Side-chain replacements in a minibinder against a RadC-like JAB domain protein

The starting design is a 64-residue minibinder with an extended N-terminal loop and two helices that lie against a RadC-like JAB domain-containing protein from Cytophagales. All structures here are predicted, and every change in binding is a model's estimate rather than a measurement.

Target: MEKHYPLPRDEVKSVREAIQKIRYENIEHLYVFKNGKQFRRYIGEESYVNLPLEYLFELKDTDVVHNHPTGNTFSIDDVYSAVNYNLKGLIVVTTQFIYSIKRPETGWDINFEDEFIQYIMNSCEKNAREMVEKHVTQFQIIHEEKEILFLHFLWVFFFNMFNIEYAKKEHPKYSI

Starting binder: MDDIRITFDADNFRMLRVLRRRGYDPARVRRFLDRMREMVERFGEMSEEGRRALDELERELDRA

Computed backbone of the complex, before any changes:
């Protein structure tokens, strides 16, 4: 993912505008906000986690907004990076949903090298797999939807253990 | 949409007990236990074995 200097048409005034601008893009687009203002703009086929280290360190205390053309919520690497680089917030935009997490006032309080945290993650994965399995049994879920559902429930379970709000919201609808 | 529910068993709580015995902060373990109770209420049911394990861990925490 390469740094993209904003052109007038690439500038946005808010997170909401960024979400709307990248919602339907077929590659990864990234907006970074600091103190409520657009700070960085990146475009590429790789997630923000693949930015060079010097750029990743700039993400501390920022809100990162990026899209996933696959429809998936956060990857595991997305969450690891958000915590490790101490992001203020992370948003994934898909065509159907907006997924978000926010750093608590007290900080993330998650160390992924800690065996307790690894145990919690493994337990959440087990429970998410069971949830998917039962959805497949009850509904006709196609292969692509299995991963979307798995990652969604993984984060529902995992962030609940840390009292961190994980939100999945529909896009705003036009007035008719 | 769905009322899909999963079963929580003793394995979900066993490691919390191990970590408590290894010296993890009992207040932190209590908070995780409370979050697990919420998960059970929202998404599932507790097996008899799981309920007994949970009750035992809670008594252990109360003694600390």
């Amino acid at each position: 993912m390469e740094k993209h200097y904003p052109l007038p048409r690439d500038e946005v005034k808010s997170v909401r505008e960024a979400i709307q601008k990248i919602r339907y893009e077929n590659i990864e687009h990234l907006y970074v906000f600091k103190n409520g203002k657009q700070f960085r703009r990146y475009i590429g086929e790789e997630s923000y986690v693949n930015l060079p280290l010097e750029y990743l360190f700039e993400l501390k205390d920022t809100d990162v907004v990026h899209n996933h053309p696959t429809g998936n919520t956060f990857s595991i690497d997305d969450v690891y990076s958000a915590v490790n680089y101490n992001l203020k917030g992370l948003i994934v935009v898909t065509t159907q949903f907006i997924y978000s997490i926010k750093r608590p006032e007290t900080g993330w309080d998650i160390n992924f090298e800690d065996e307790f945290i690894q145990y919690i993650m493994n337990s959440c994965e087990k429970n998410a797999r069971e949830m998917v399995e039962k959805h497949v049994t009850q509904f006709q879920i196609i292969h692509e939807e299995k991963e979307i559902l798995f990652l969604h429930f993984l984060w529902v379970f995992f962030f609940n253990m840390f009292n961190i709000e994980y939100a999945k919201k529909e896009h705003p609808k036009y007035s008719i | 949409m769905d009322d899909i529910r999963i079963t929580f068993d003793a394995d979900n709580f066993r490691m919390l007990r191990v970590l408590r015995r290894r010296g993890y902060d009992p207040a932190r373990v209590r908070r995780f236990l409370d979050r697990m109770r919420e998960m059970v209420e929202r998404f599932g049911e507790m097996s008899e074995e799981g309920r007994r394990a949970l009750d035992e861990l809670e008594r252990e925490l109360d003694r600390a």

The binder's loop runs along a target helix, with I4 and I6 against target M131 and D9 paired with target K126. Binder helix 1 covers target F116 and Y119, while helix 2 lays F32, M36, M39 and F43 across a greasy patch that includes target F157 and M161. Each step starts from the running best and is compared with it. Replacements always refer to the binder.

Computed for M1R+R22Q+F32L: far weaker binding to the target. The model finds no reliable placement for this variant. M1 had no lasting contact, but glutamine cannot keep R22's salt bridge to target E115, and leucine offers less surface than F32 to target F116, M161 and F162. Either loss could matter, and the starting design stays.

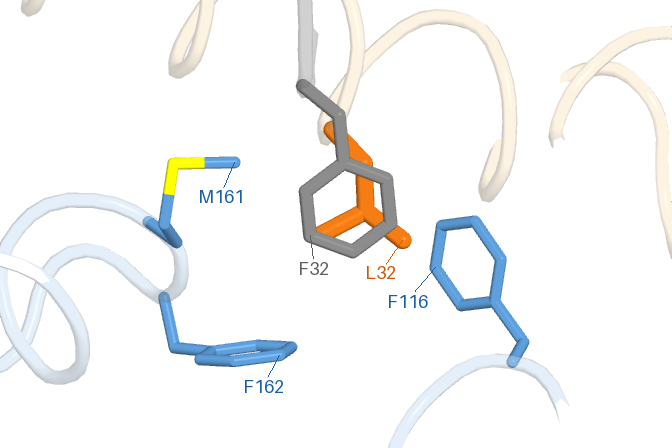
F32L beside target F116, M161 and F162, with the old side chain gray, the new one orange and target residues blue. In every panel, a dashed line is a polar contact in that particular model; only those that persist from model to model count as bonds in the text.

Annotation for the binder: M1I+D11P+E38D is predicted to make it bind much worse. Again the placement is uncertain. D11 made a backbone hydrogen bond to target Y119, and proline, which lacks an amide hydrogen, may disturb the start of helix 1. E38 only grazed target N160. No single cause is isolated, and the variant is dropped.

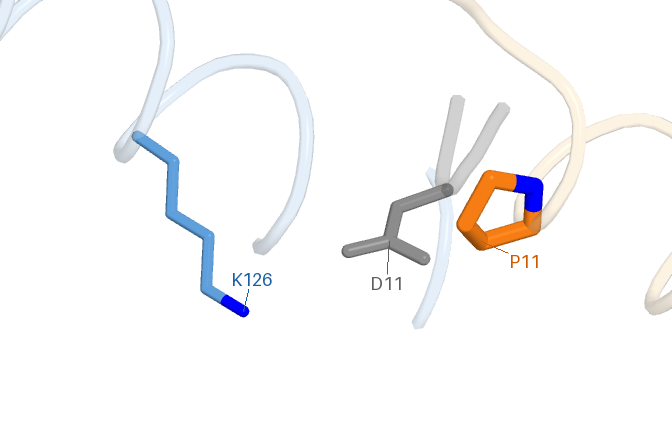
D11P, shown with target K126.

With N12Y in place, the binder is expected to bind about as before. Asparagine hydrogen-bonded to target Y119 and S123. Tyrosine instead rests against S123 and N127 and hydrogen-bonds to N127, apparently an even trade. The starting design remains the running best.

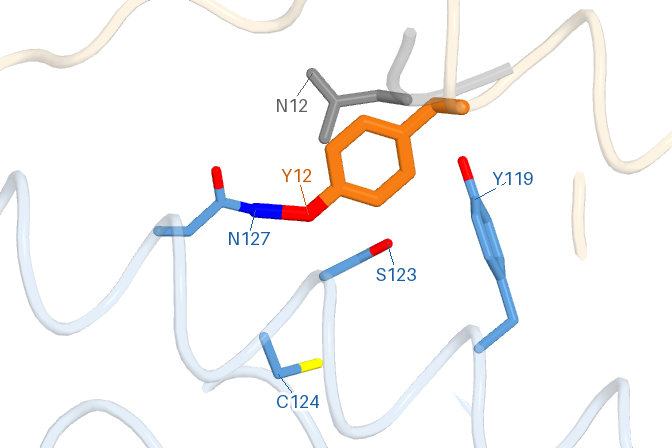
N12Y with target Y119, S123, C124 and N127.

I4P renders the binder more potent at binding the target, by prediction. Proline touches the same target residues as isoleucine: M131, K134, H135, Q138 and F139. Next to it, binder D3 gains a hydrogen bond to target H135 and contact with F153. The ring may stiffen the loop in a shape that suits this surface. I4P is carried forward.

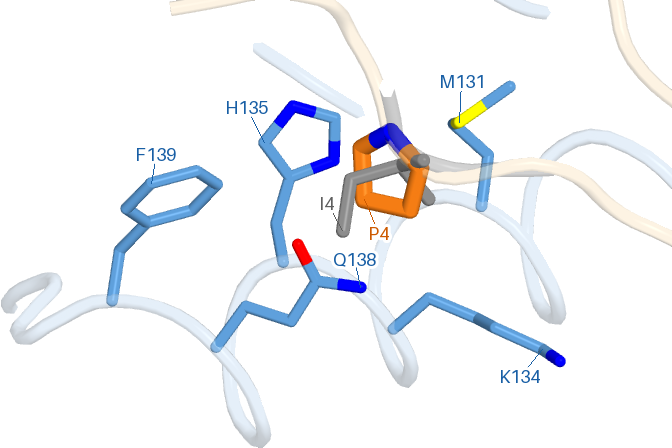
I4P among target M131, K134, H135, Q138 and F139.

Carrying F43Y, the modelled complex appears about as stable as the running best. Both rings lie against target M131, V156 and F157, and the added hydroxyl finds no evident partner. The replacement is not kept at this step.

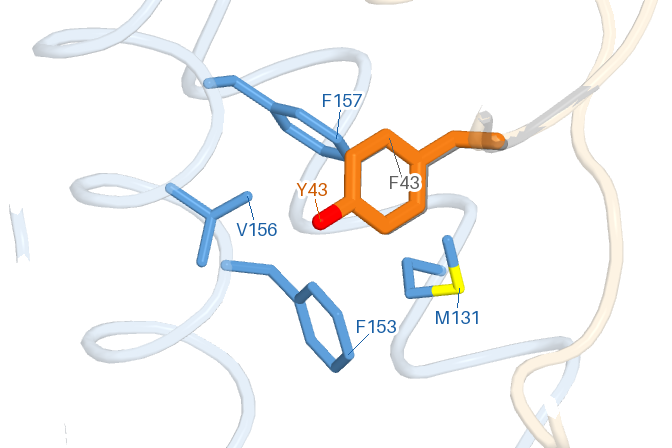
F43Y with target M131, F153, V156 and F157.

For N12Y+R20L+R35N, the computed annotation reads: probably a better binder. Y12 again reaches target N127, and position 20 stays off the interface. The short amide of N35 hydrogen-bonds to the backbone of target N160 and M161 and also to N163, a good match for the polar groups at the end of that helix. Since N12Y alone was neutral earlier, R35N is a plausible contributor, though it is not isolated. All three are kept.

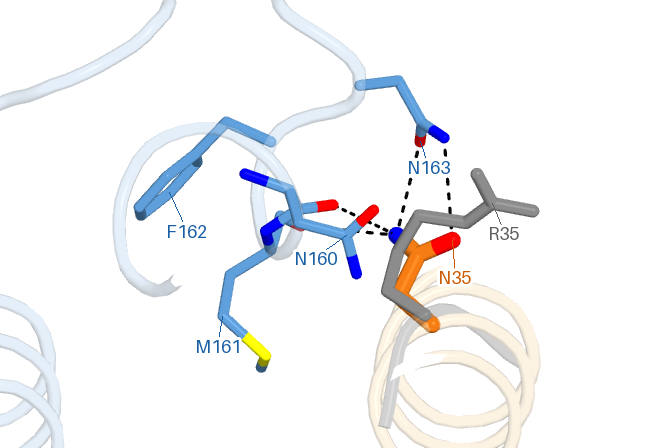
R35N with target N160, M161, F162 and N163.

Computed for L19F+M39F+F43M: much weaker binding. F19 spreads from target F116 onto E115 and Y119, and F39 still meets F157, but M43 merely brushes M131 and lets go of V156 and F157. The binder's loop also loses its links to target K126, N127 and E130. Rearranged bulk may seat the whole binder less well, so the running best stands.

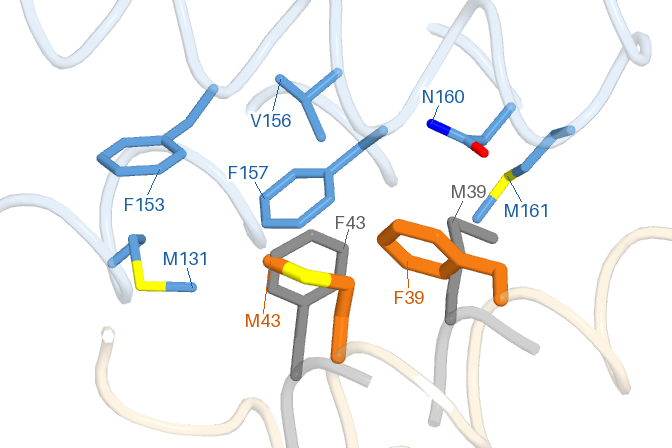
M39F and F43M with target M131, F153, V156, F157, N160 and M161.

Annotation for the binder: R5F+F8W+L19Y makes it bind worse in the model. W8 reaches beyond target N127 to Y119, I120, S123 and C124, and Y19 stays on F116. However, the binder shifts: position 5 moves its backbone hydrogen bond from target K134 to N127, and binder D3 loses H135 and F153. The new contacts seem not to repay that displacement, and none of the three is retained.

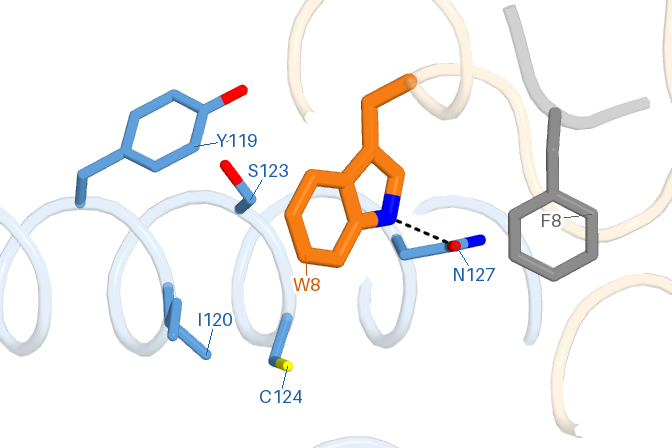
F8W with target Y119, I120, S123, C124 and N127, the old binder laid onto the new pose.

Once L16F+R28Y+F43L is introduced, the binder is predicted to bind far more loosely. F16 touches target F116 as leucine did. Y28 also turns to F116, giving up arginine's salt bridge to target D109, and L43 keeps F157 but loses M131 and V156. The lost charge pair and the smaller side chain at 43 are both suspects. The variant is discarded.

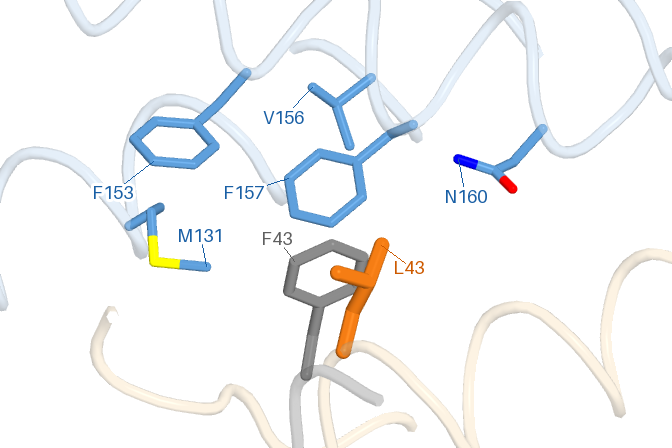
F43L with target M131, F153, V156, F157 and N160.

M15L+R17F+F43Y renders the binder more potent in the prediction. Position 15 moves from target F116 and Y119 to Y119 and I120, a nonpolar pair well suited to leucine. Position 17 stays clear of the target, and Y43 keeps phenylalanine's contacts. The hydrogen bonds from binder D11 and Y12 disappear, so the contacts do not fully explain the gain. M15L may help, but it is not tested alone. This becomes the running best.

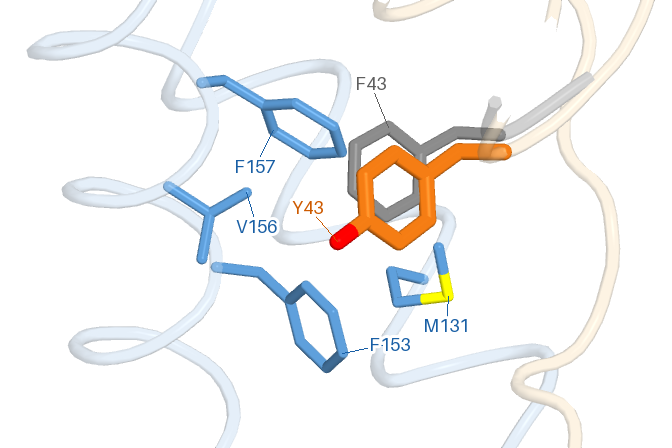
F43Y next to target M131, F153, V156 and F157.

Carrying D11E+L19E+M39V, the predicted complex appears far less stable than the running best. No dependable binding arrangement emerges. D11 had no persistent contact by now, whereas L19 covered target F116 and M39 lay on F157 and N160. A charge beside an aromatic ring and a short, branched valine in a helix could both cost something. The set is left behind.

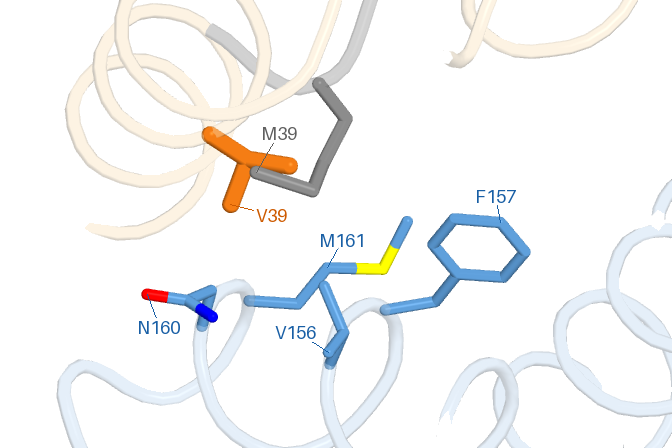
M39V with target V156, F157, N160 and M161.

For D3E+L19E+M39V, the computed annotation reads: probably a worse binder. E19 and V39 still touch their predecessors' partners, but the longer E3 loses the hydrogen bond to target H135 and only skims H135 and F153. Sharing L19E+M39V with the previous step casts suspicion on that pair without singling out either. The running best is unchanged.

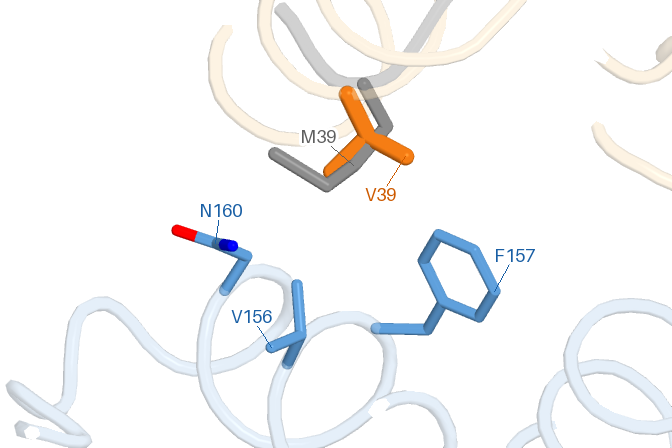
M39V with target V156, F157 and N160.

Computed for F8N+F32Y+Y43F: far weaker binding. The model cannot place the binder with confidence. Phenylalanine and tyrosine were interchangeable at 43 earlier, which points toward the other two replacements. N8 removes the ring that lay on target N127, and Y32 brings a hydroxyl toward nonpolar F116, M161 and F162. None is carried forward.

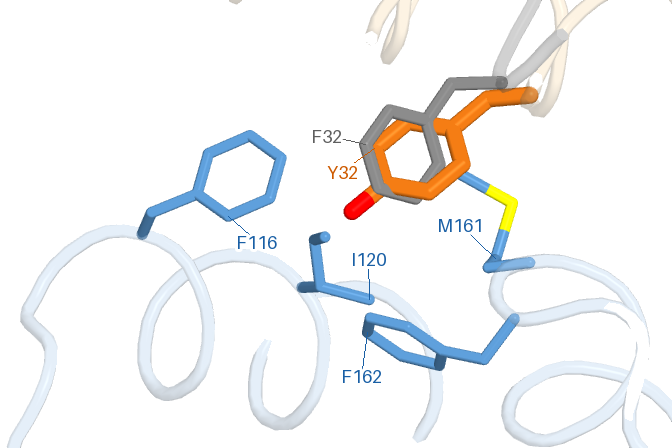
F32Y among target F116, I120, M161 and F162.

Annotation for the binder: L15E is predicted to make it bind worse. Leucine sat against target Y119 and I120, while glutamate leaves I120 and lies by F116 and Y119. Binder D11 and Y12 gain contacts, but these probably cannot offset placing a carboxylate among hydrophobic residues with no countercharge. L15 stays.

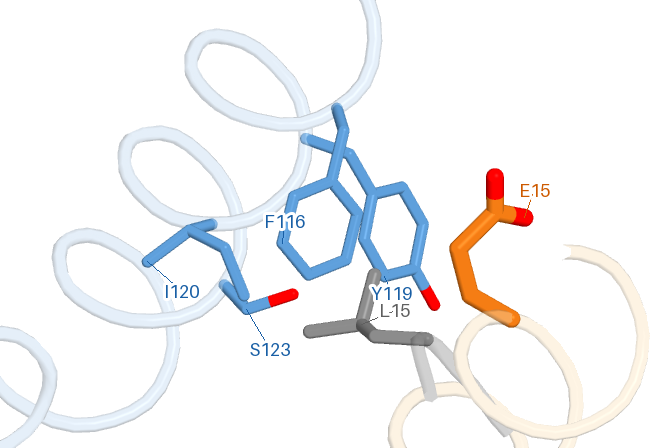
L15E with target F116, Y119, I120 and S123.

With F8R in place, the binder is expected to bind far more loosely. Phenylalanine simply leaned on target N127. Arginine hydrogen-bonds to N127, forms a salt bridge with E130 and touches M131 and F157, but does so with the binder in a different orientation. F8 may therefore help set how the loop sits, and it is retained.

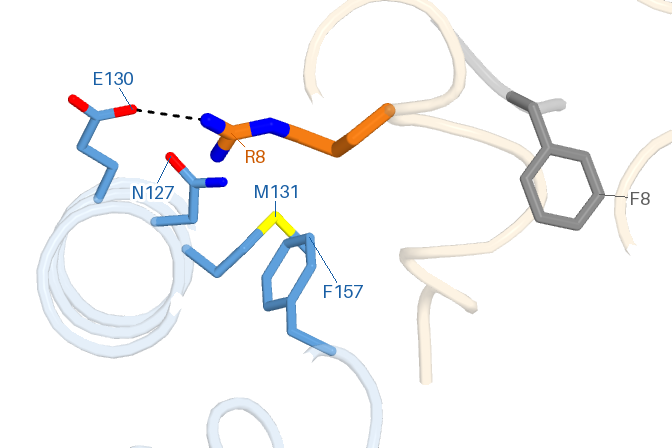
F8R with target N127, E130, M131 and F157, the old binder laid onto the new pose.

L19E+M36Y+M39L renders the binder less potent, as modelled. Y36 keeps target M161, and L39 adds M161 to F157 and N160, so contact loss at these positions does not explain the result. E19 again puts a charge against F116, a possible cause that remains unisolated. The variant is set aside.

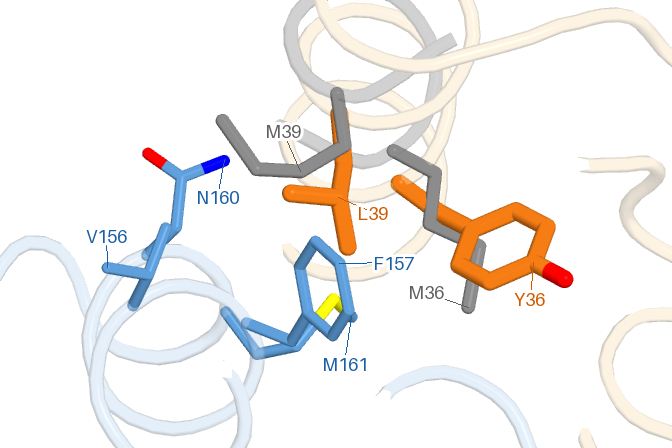
M39L and M36Y with target V156, F157, N160 and M161.

Carrying D9A, the computed complex appears less stable than the running best. Aspartate formed a salt bridge with target K126, and alanine makes no lasting contact. As the only replacement here, it suggests that this charge pair helps hold the loop. D9 stays.

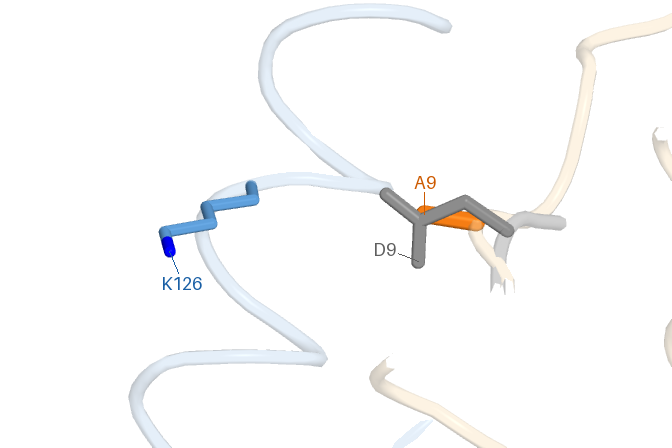
D9A opposite target K126.

For R28S+M39Q+Y43N, the computed annotation reads: probably a much worse binder. No trustworthy complex is predicted. Serine cannot keep the salt bridge to target D109, and the two amides replace side chains that covered M131, V156 and F157. Weakening both kinds of contact together is a likely cause. The running best holds.

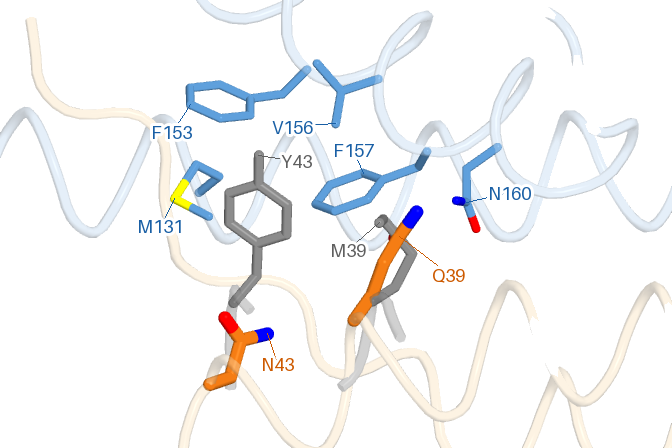
M39Q and Y43N with target M131, F153, V156, F157 and N160, the variant laid onto the earlier design's pose.

The best design overall carries I4P+N12Y+M15L+R17F+R20L+R35N+F43Y. It has a confidently modelled interface and is predicted to bind far better than the start.

Final binder: MDDPRITFDADYFRLLFVLLRRGYDPARVRRFLDNMREMVERYGEMSEEGRRALDELERELDRA

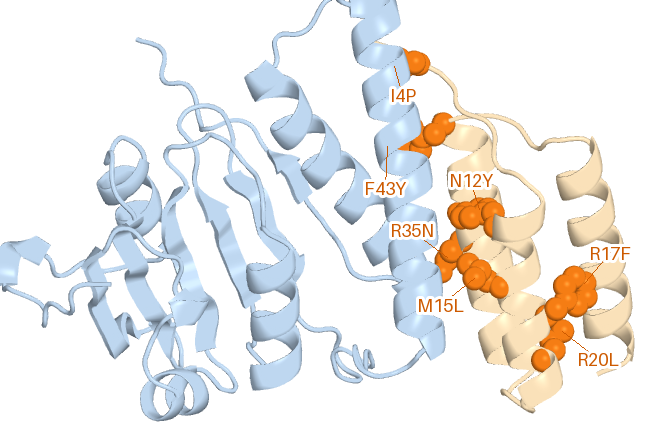
The whole final complex, with the target pale blue, the binder pale orange and side chains that differ from the start as orange spheres.

Against this target, the predictions favor a binder loop with proline at 4 beside target H135, phenylalanine at 8 on N127 and aspartate at 9 facing K126, each supported by a single replacement. Helix 1 does best with nonpolar side chains at 15 and 19, over target F116, Y119 and I120. On helix 2, either phenylalanine or tyrosine suits 43, against target M131, V156 and F157. Evidence from grouped replacements, which is less certain, favors keeping F32 and M39 on the hydrophobic patch, N35 at target N160 to N163, and R22 and R28 opposite target E115 and D109. Binder positions 12, 17 and 20 make no persistent contact in the final model. The predictions argue against acids on the hydrophobic face, small or polar side chains in place of its rings, and replacements that add contacts while moving the binder out of its seat.